# Designing a nanobody against a cupin barrel protein

The target is a Cupin 2 conserved barrel domain-containing protein.

Target sequence: MTPLGPPPAPGGSVHLLRMAAGTRIGSHTHPSAEYVRLLVGELETGGRRVGAGTSWHTPAGCAQGPHVAISDVQLLTVRLGPMGAFAEGG

Starting nanobody, numbered sequentially along the chain: QVQLVESGGGLVQPGGSLRLSCAASRSLYDFLLLGWYRQAPGKERESVASHFIDFPPDYADSVKGRFTISRDNAKNTVYLQMNSLKPEDTAVYYCTTVDKEGYKFSWGQGTQVTVSS

Predicted structure:
């Protein structure tokens, strides 16, 4: 995962995630709410196939994923607060 | 790349109301996220209200039902209506955006809100 722009300000962060076709990220949770936007490619998330321009919201503590890249994919993640210990321990 | 200027802070009694404004130097349609954060003395900056494109606004639990984020696209201005203010709401309030192109948080200078008897 490559951070975009200056280092994250306290309380929030933005990250770019790149996934090669076939990459899978298992279901997971975060302590802070986040928004995800699919910038490039096609992704299967939570059993649902989505294309570029799709956004979704995961409230704090709720499960997200699994994600499977159908093509090469770029995801933008915007977190509203800290990553938390278990997200970093993952 | 964007200038954000907050205004409307001040001293207010508990139970009072205040409306914060954030003038942006560019069209609000340029942003994926419009939001308000706050930072109390000795604490980290925390999200108060945010409006991600195509979603309903999201609020911190501590302000739900009392605070409302809104926008005036013609004036490139974002608002935070704060009702039923409590001493715990005392903080510097920051306007923030996430750009559709640059993918980074941009911040205003902040405006002080003090809730005190």
């Amino acid at each position: 995962m490559t951070p975009l722009g200056p280092p994250p300000a306290p309380g929030g962060s933005v990250h770019l995630l790149r996934m090669a076709a076939g990459t899978r990220i298992g279901s997971h949770t975060h302590p802070s709410a986040e928004y995800v936007r699919l910038l490039v490619g096609e992704l299967e998330t939570g059993g649902r196939r989505v294309g570029a321009g799709t956004s979704w919201h995961t409230p704090a503590g709720c499960a997200q994923g699994p994600h499977v890249a159908i093509s090469d994919v770029q995801l933008l993640t915007v977190r509203l607060g800290p990553m938390g210990a278990f997200a970093e321990g993952g | 790349q964007v200038q954000l200027v907050e205004s409307g802070g001040g001293l207010v009694q508990p139970g009072g109301s205040l409306r914060l404004s954030c003038a942006a130097s560019r069209s609000l349609y340029d942003f994926l996220l419009l939001g308000w954060y706050r930072q109390a003395p000795g604490k980290e900056r925390e999200s108060v209200a945010s409006h991600f494109i195509d979603f309903p606004p999201d609020y911190a639990d501590s302000v739900k039902g009392r605070f409302t984020i809104s926008r005036d696209n013609a004036k490139n201005t974002v608002y935070l209506q704060m009702n039923s203010l409590k001493p715990e709401d005392t903080a510097v309030y920051y306007c923030t955006t996430v750009d559709k192109e640059g993918y980074k948080f941009s911040w205003g200078q902040g405006t002080q809100v003090t809730v005190s008897s």

All structures and binding effects described here are computed predictions, not measurements.

## 1. What does E101->R do in the binder's CDR3?

Result: The design ranks about the same as the parent sequence, meaning the best so far, and the mutation is not kept. Neither glutamate nor arginine makes steady contact with the target, which probably explains why reversing the charge matters so little.

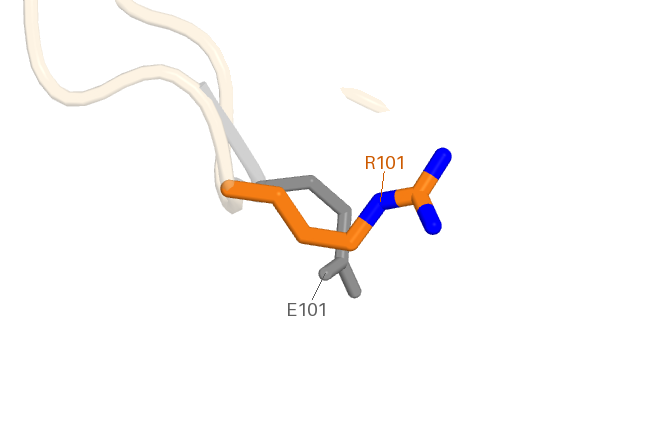
E101->R has no target residue near enough to draw; in these close-ups, old side chains are gray, new ones orange and target residues blue. The close-ups each come from a single predicted structure, whose polar contacts are dashed; the description keeps to bonds found in a majority of the models.

## 2. How do F52->Y and I53->L affect CDR2?

Result: The modelled interface improves, and this design becomes the parent sequence. Binder F52 lay against target Y35 and V78; tyrosine keeps Y35 and trades V78 for packing and a hydrogen bond with target S55. Position 53 remains peripheral, grazing target R37 and now S55. Binder D58 also gains a hydrogen bond to target H57. The new polar contacts may help, but neither mutation can be credited alone.

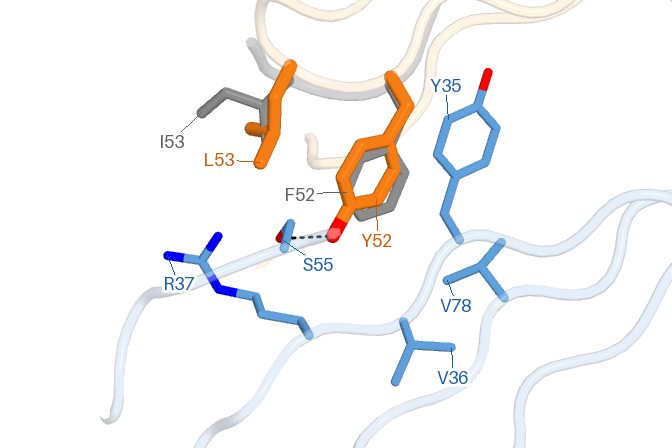
F52->Y and I53->L with target Y35, R37, S55 and V78.

## 3. What follows from Y52->W and D58->V in CDR2, with Y103->F in CDR3?

Result: The design is predicted to bind worse and is set aside. The nanobody adopts a different pose. Residue 52 leaves target Y35 and S55 for L4, V14, L76 and V78. Valine 58, unable to repeat aspartate's hydrogen bond to target H57, lies against P8 and A9. Residue 103 moves from target L39 and L76 to L4 and L16. These hydrophobic contacts apparently fail to replace the old arrangement.

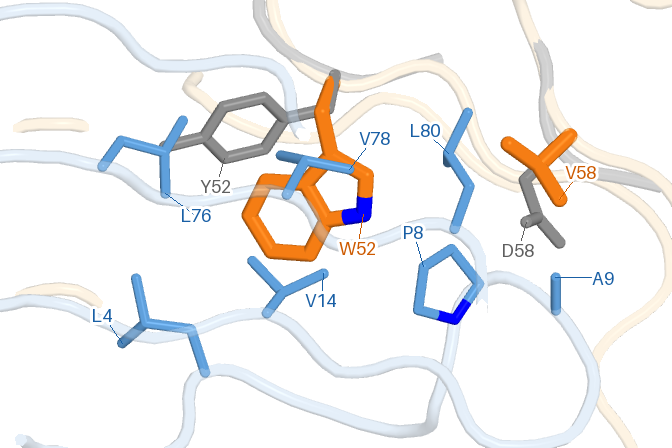
Y52->W and D58->V with target P8, A9, V14 and V78, the parent sequence overlaid on this design's pose.

## 4. What happens with L32->E in CDR1 and Y52->F in CDR2?

Result: The design ranks worse, so the parent sequence stays. Binder L32 packed against target R37, and glutamate forms a salt bridge with it instead. F52 returns to target Y35 and V78, losing the hydrogen bond to S55. An exposed salt bridge may barely repay the cost of displacing water, though either mutation could be responsible.

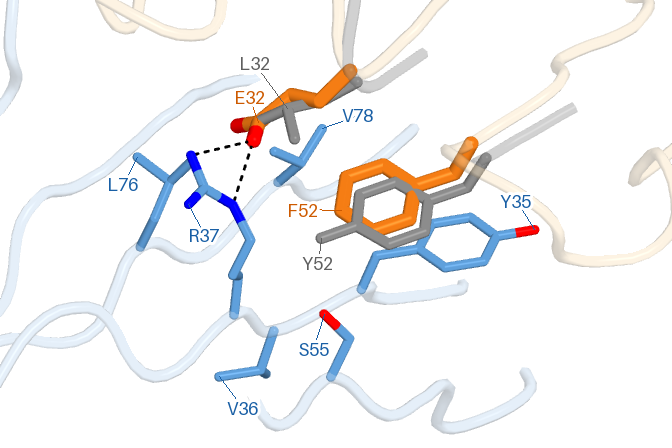
L32->E and Y52->F with target Y35, R37, S55 and V78.

## 5. What does L32->Y do on its own in CDR1?

Result: This mutation is predicted to stabilize the complex and is carried forward. Like leucine, tyrosine packs against target R37, but it adds a hydrogen bond to that residue and reaches target L76. A broad ring with a polar tip seems well suited to a spot where arginine neighbors a hydrophobic side chain.

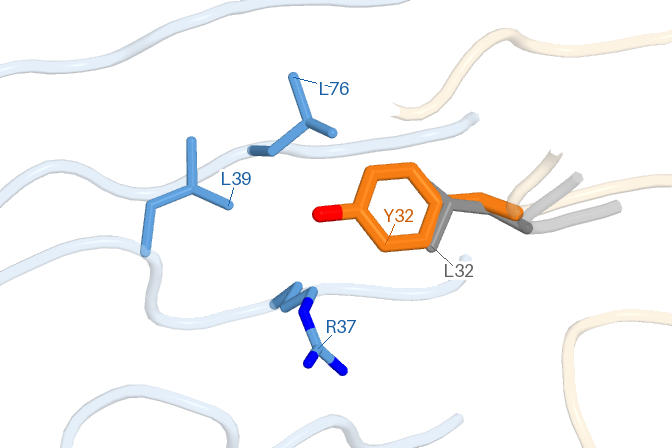
L32->Y with target R37, L39 and L76.

## 6. How does the binder respond to Y32->M in CDR1 plus Y52->F in CDR2?

Result: The modelled interface deteriorates sharply, and both mutations are dropped. Methionine 32 keeps target L76 but loses all contact with R37. F52 again exchanges target S55 for V78, while binder V98 loses its own contact with V78. Leaving R37 uncovered is a plausible cost, although it is not tested separately.

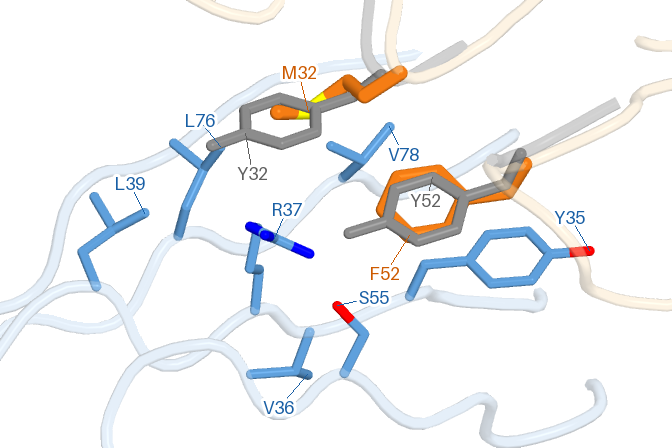
Y32->M and Y52->F with target Y35, R37, S55 and L76.

## 7. What comes of Y52->F, F55->L and D58->E, all in CDR2?

Result: The design is predicted to bind better and becomes the parent sequence. F52 loses its hydrogen bond but now packs against target R37 and V78 as well as Y35 and S55. The smaller L55 keeps target Y35, S55 and W56 while giving up H57. The longer E58 leaves target L80 for Y35 and H57.

Nearby, binder S50 shifts from target L80 to Y35, forming a hydrogen bond, and binder L53 settles against R37. Binder Y32 loses its hydrogen bond to R37, and Y103 loses target L39. The gain may come from CDR2 fitting more closely around Y35. Y52->F also appears in designs that rank worse, so its context seems to matter.

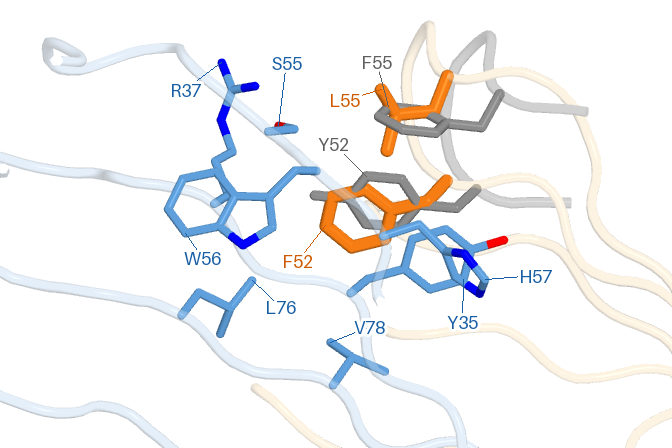
Y52->F and F55->L with target Y35, R37, S55, W56 and H57.

## 8. What do F52->I and P56->L in CDR2 do alongside Y103->L in CDR3?

Result: The design ranks far worse and is discarded. No reliable binding arrangement emerges, so its contacts cannot be read. In the parent sequence, F52 spans target Y35, R37, S55 and V78, P56 grazes Y35, and Y103 touches L76. Losing the central ring, or proline's restraint on the loop, could be to blame.

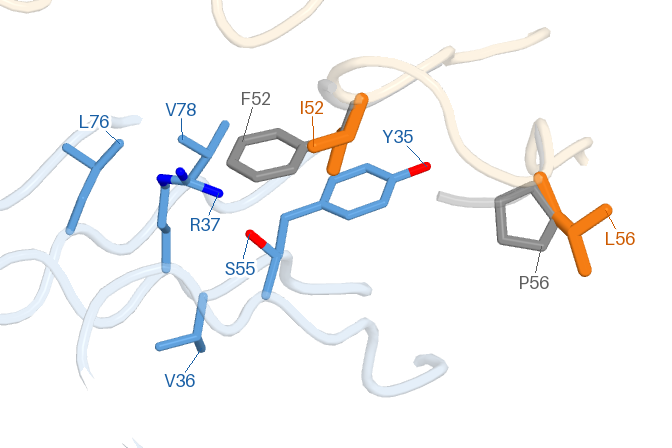
F52->I and P56->L, overlaid on the parent sequence's pose, with target Y35, R37, S55 and V78.

## 9. How do S50->L and L53->R play out in CDR2?

Result: The pair is predicted to be very harmful and is not kept. Leucine 50 lacks serine's hydrogen bond to target Y35 and lies against L80 instead. At position 53, packing against target R37 gives way to two positive charges close together, which should repel. The pose shifts, and although binder D54 gains a salt bridge with R37, the binder's framework residue Y37 loses its hydrogen bonds to the target backbone at G11 and L80.

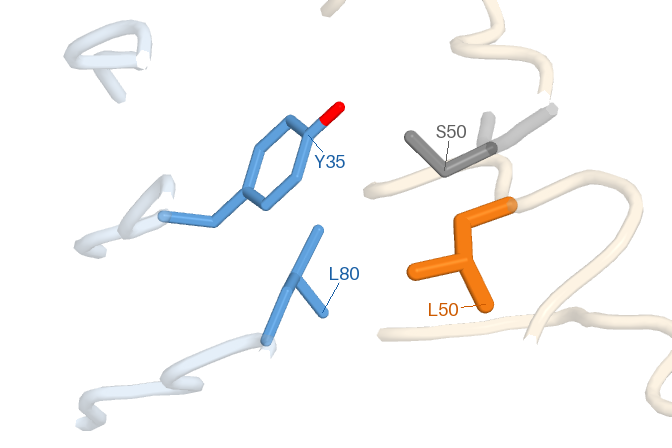
S50->L with target Y35 and L80.

## 10. What is the effect of L55->D in CDR2 with F105->Y in CDR3?

Result: Predicted binding is much worse, and the parent sequence stands. Binder L55 covered target Y35, S55 and W56, whereas the short, charged aspartate only brushes S55. Y105 retains phenylalanine's contacts with target G12, S13, V14 and V78 and adds a hydrogen bond to the backbone of R79. The lost packing at 55 therefore looks the likelier cause.

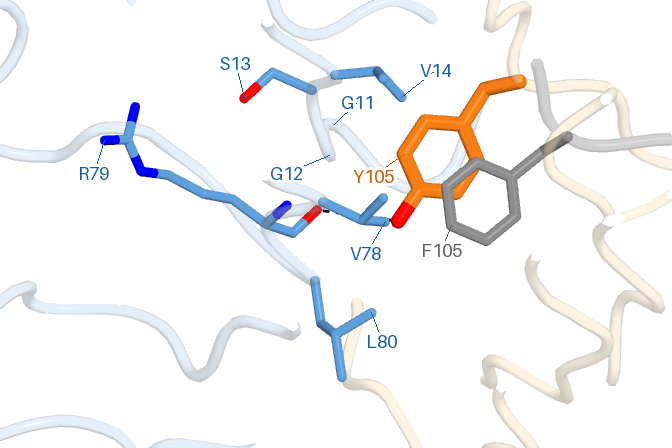
F105->Y with target G12, S13, V14, V78 and R79.

## 11. What does K104->R do in CDR3?

Result: The mutation is predicted to be harmless but brings no gain, so it is not adopted. Lysine only skims target V14, and arginine rests against target M1. The charge is conserved, and this contact with the end of the chain seems to add little.

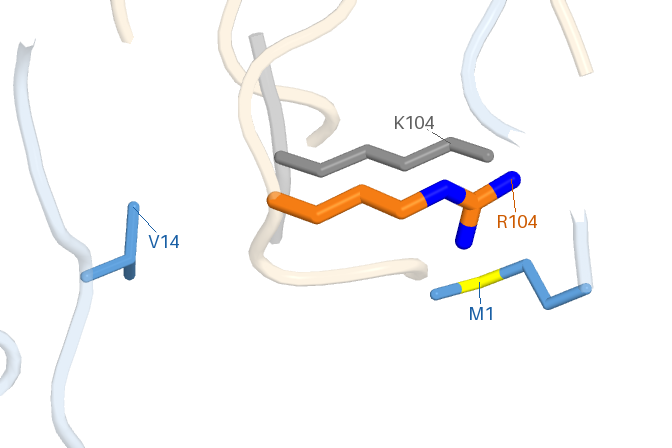
K104->R with target M1 and V14.

## 12. What happens when F52->Y in CDR2 joins V98->M and K104->W in CDR3?

Result: This design ranks far worse and is dropped, with no dependable pose to inspect. In the parent sequence, V98 packs against target V14 and V78, while K104 hardly reaches V14. Earlier parents accommodate tyrosine at 52, so crowding from the larger CDR3 side chains is one possibility, but the cause is unresolved.

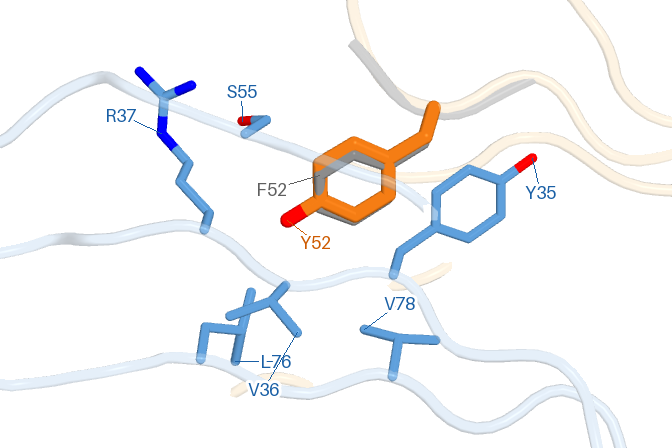
F52->Y, overlaid on the parent sequence's pose, with target Y35, R37, S55 and V78.

## 13. How do F52->W and L55->A in CDR2 combine with F105->H in CDR3?

Result: They are predicted to destabilize the complex greatly, and none is kept. W52 preserves phenylalanine's partners and hydrogen-bonds to target S55, but alanine 55 makes no steady contact. H105 keeps target V14, leaves G12, S13 and V78, touches P8 and bonds to the target backbone at L4 and P6.

In the shifted pose, binder Y32 regains its hydrogen bond to target R37, but binder Y37 loses its bonds to the target backbone. The new hydrogen bonds apparently cannot offset these losses.

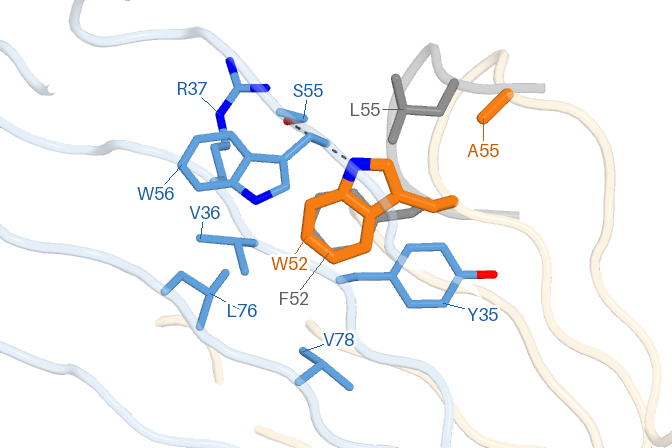
F52->W and L55->A with target Y35, R37, S55 and W56.

## 14. What about F52->Q and L53->F in CDR2, with Y103->F in CDR3?

Result: The design ranks much worse, leaving the parent sequence in place. Its pose is too uncertain to assign contacts. Flexible, polar glutamine replaces the ring at 52, a bulkier residue takes L53's place beside target R37, and residue 103, previously against target L76, loses its hydroxyl. Their effects cannot be separated.

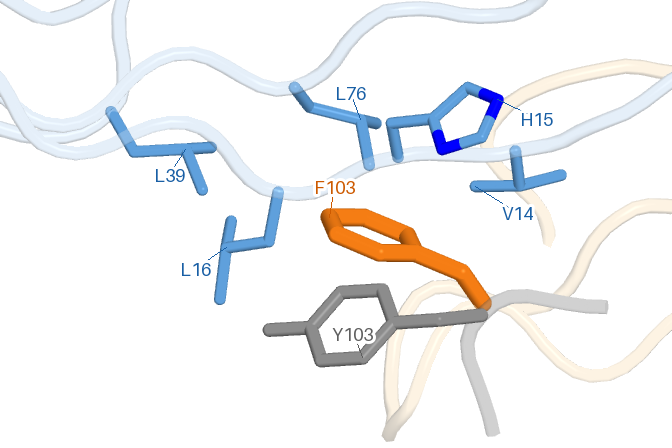
Y103->F, overlaid on the parent sequence's pose, with target V14, L39 and L76.

## 15. How does CDR2 respond to F52->G and L53->N?

Result: The design is predicted to bind far worse and is set aside. Again, no trustworthy pose is found. Glycine removes the side chain that bridged target Y35 and V78, and asparagine offers target R37 less nonpolar surface than leucine. Together they plausibly strip CDR2 of much of its packing.

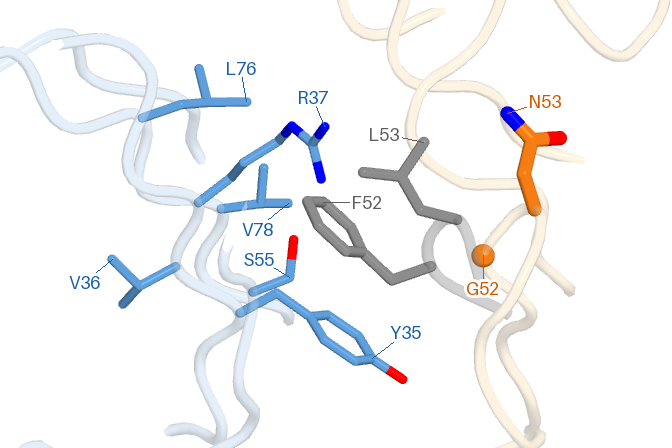
F52->G and L53->N, overlaid on the parent sequence's pose, with target Y35, R37, S55 and V78.

## 16. What does Y103->Q do by itself in CDR3?

Result: The ranking is essentially unchanged, and the parent sequence keeps tyrosine. Glutamine packs against target L76 just as tyrosine does, suggesting that this contact does not need an aromatic ring.

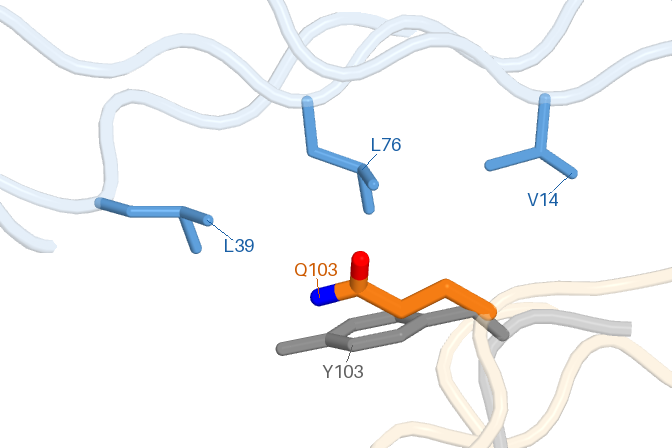
Y103->Q with target V14, L39 and L76.

## 17. What follows from Y32->F in CDR1 and L55->D in CDR2?

Result: The modelled interface deteriorates greatly, and the mutations are dropped. F32 preserves the packing against target R37 and L76. D55 again loses target Y35 and W56, only grazing S55, and binder F52 loses target V78. Both designs carrying L55->D fare badly, which suggests that aspartate is a poor match for this aromatic patch, though it is never tried alone.

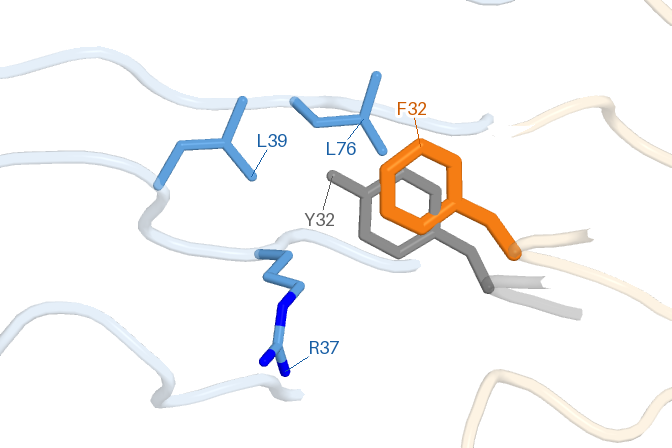
Y32->F with target R37, L39 and L76.

## 18. What do Y103->Q and F105->G do together in CDR3?

Result: The design ranks worse and is not adopted. Q103 keeps target L76 and adds L4. Glycine 105 loses the ring's packing against target G12, S13, V14 and V78, making only a backbone hydrogen bond with P6. The pose shifts, and binder Y37 trades its hydrogen bonds at target G11 and L80 for contacts with A9 and P10. Since Y103->Q alone is neutral, F105->G is the likely cause.

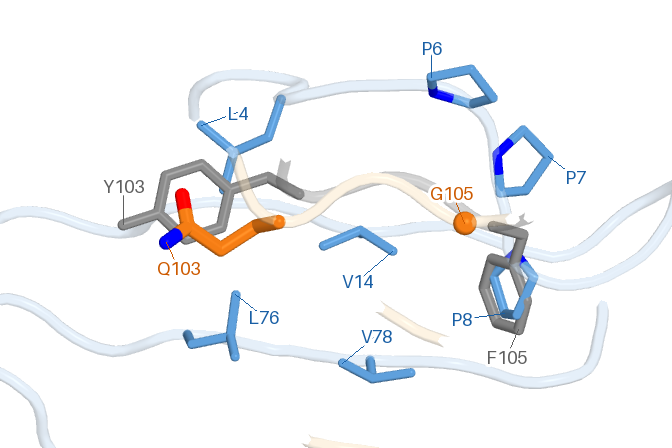
F105->G and Y103->Q with target L4, P6, V14, L76 and V78.

## The final design and what the target favors

Design 7 is the best overall, ranking far better than the start with a confidently predicted interface. It carries L32->Y, I53->L, F55->L and D58->E, with position 52 back at phenylalanine.

Final sequence: QVQLVESGGGLVQPGGSLRLSCAASRSLYDFYLLGWYRQAPGKERESVASHFLDLPPEYADSVKGRFTISRDNAKNTVYLQMNSLKPEDTAVYYCTTVDKEGYKFSWGQGTQVTVSS

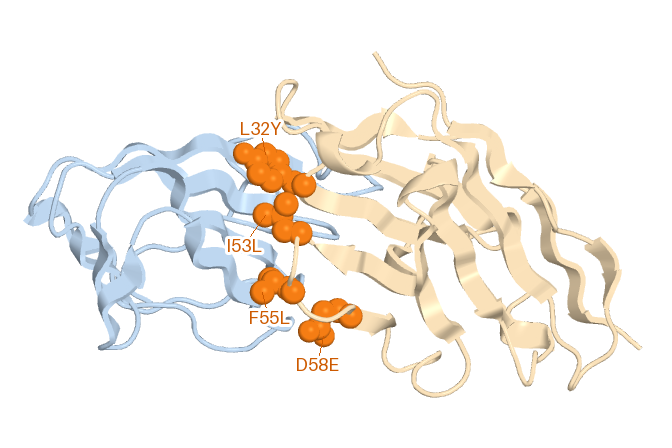
The final complex, with the target pale blue, the binder pale orange and side chains that differ from the start as orange spheres.

The predictions favor broad packing across the target's strands. Target R37 and L76 suit tyrosine at binder position 32, the only mutation predicted to help in isolation. Around target Y35, the favored CDR2 combines a small hydrogen-bonding S50, a ring at 52 (phenylalanine in the best design), hydrophobic L53 and L55, and E58 reaching target H57. Binder V98 and aromatic F105 cover target V14 and V78, while framework Y37 hydrogen-bonds to the target backbone at G11 and L80. Binder positions 101, 103 and 104 each tolerate the single mutation tried there.

The predictions disfavor designs that remove the ring at 52 or 105, put aspartate or alanine at 55, or bring a positive charge beside target R37, although that evidence comes from combined mutations. They also suggest that an added salt bridge or hydrogen bond is a poor trade for established packing.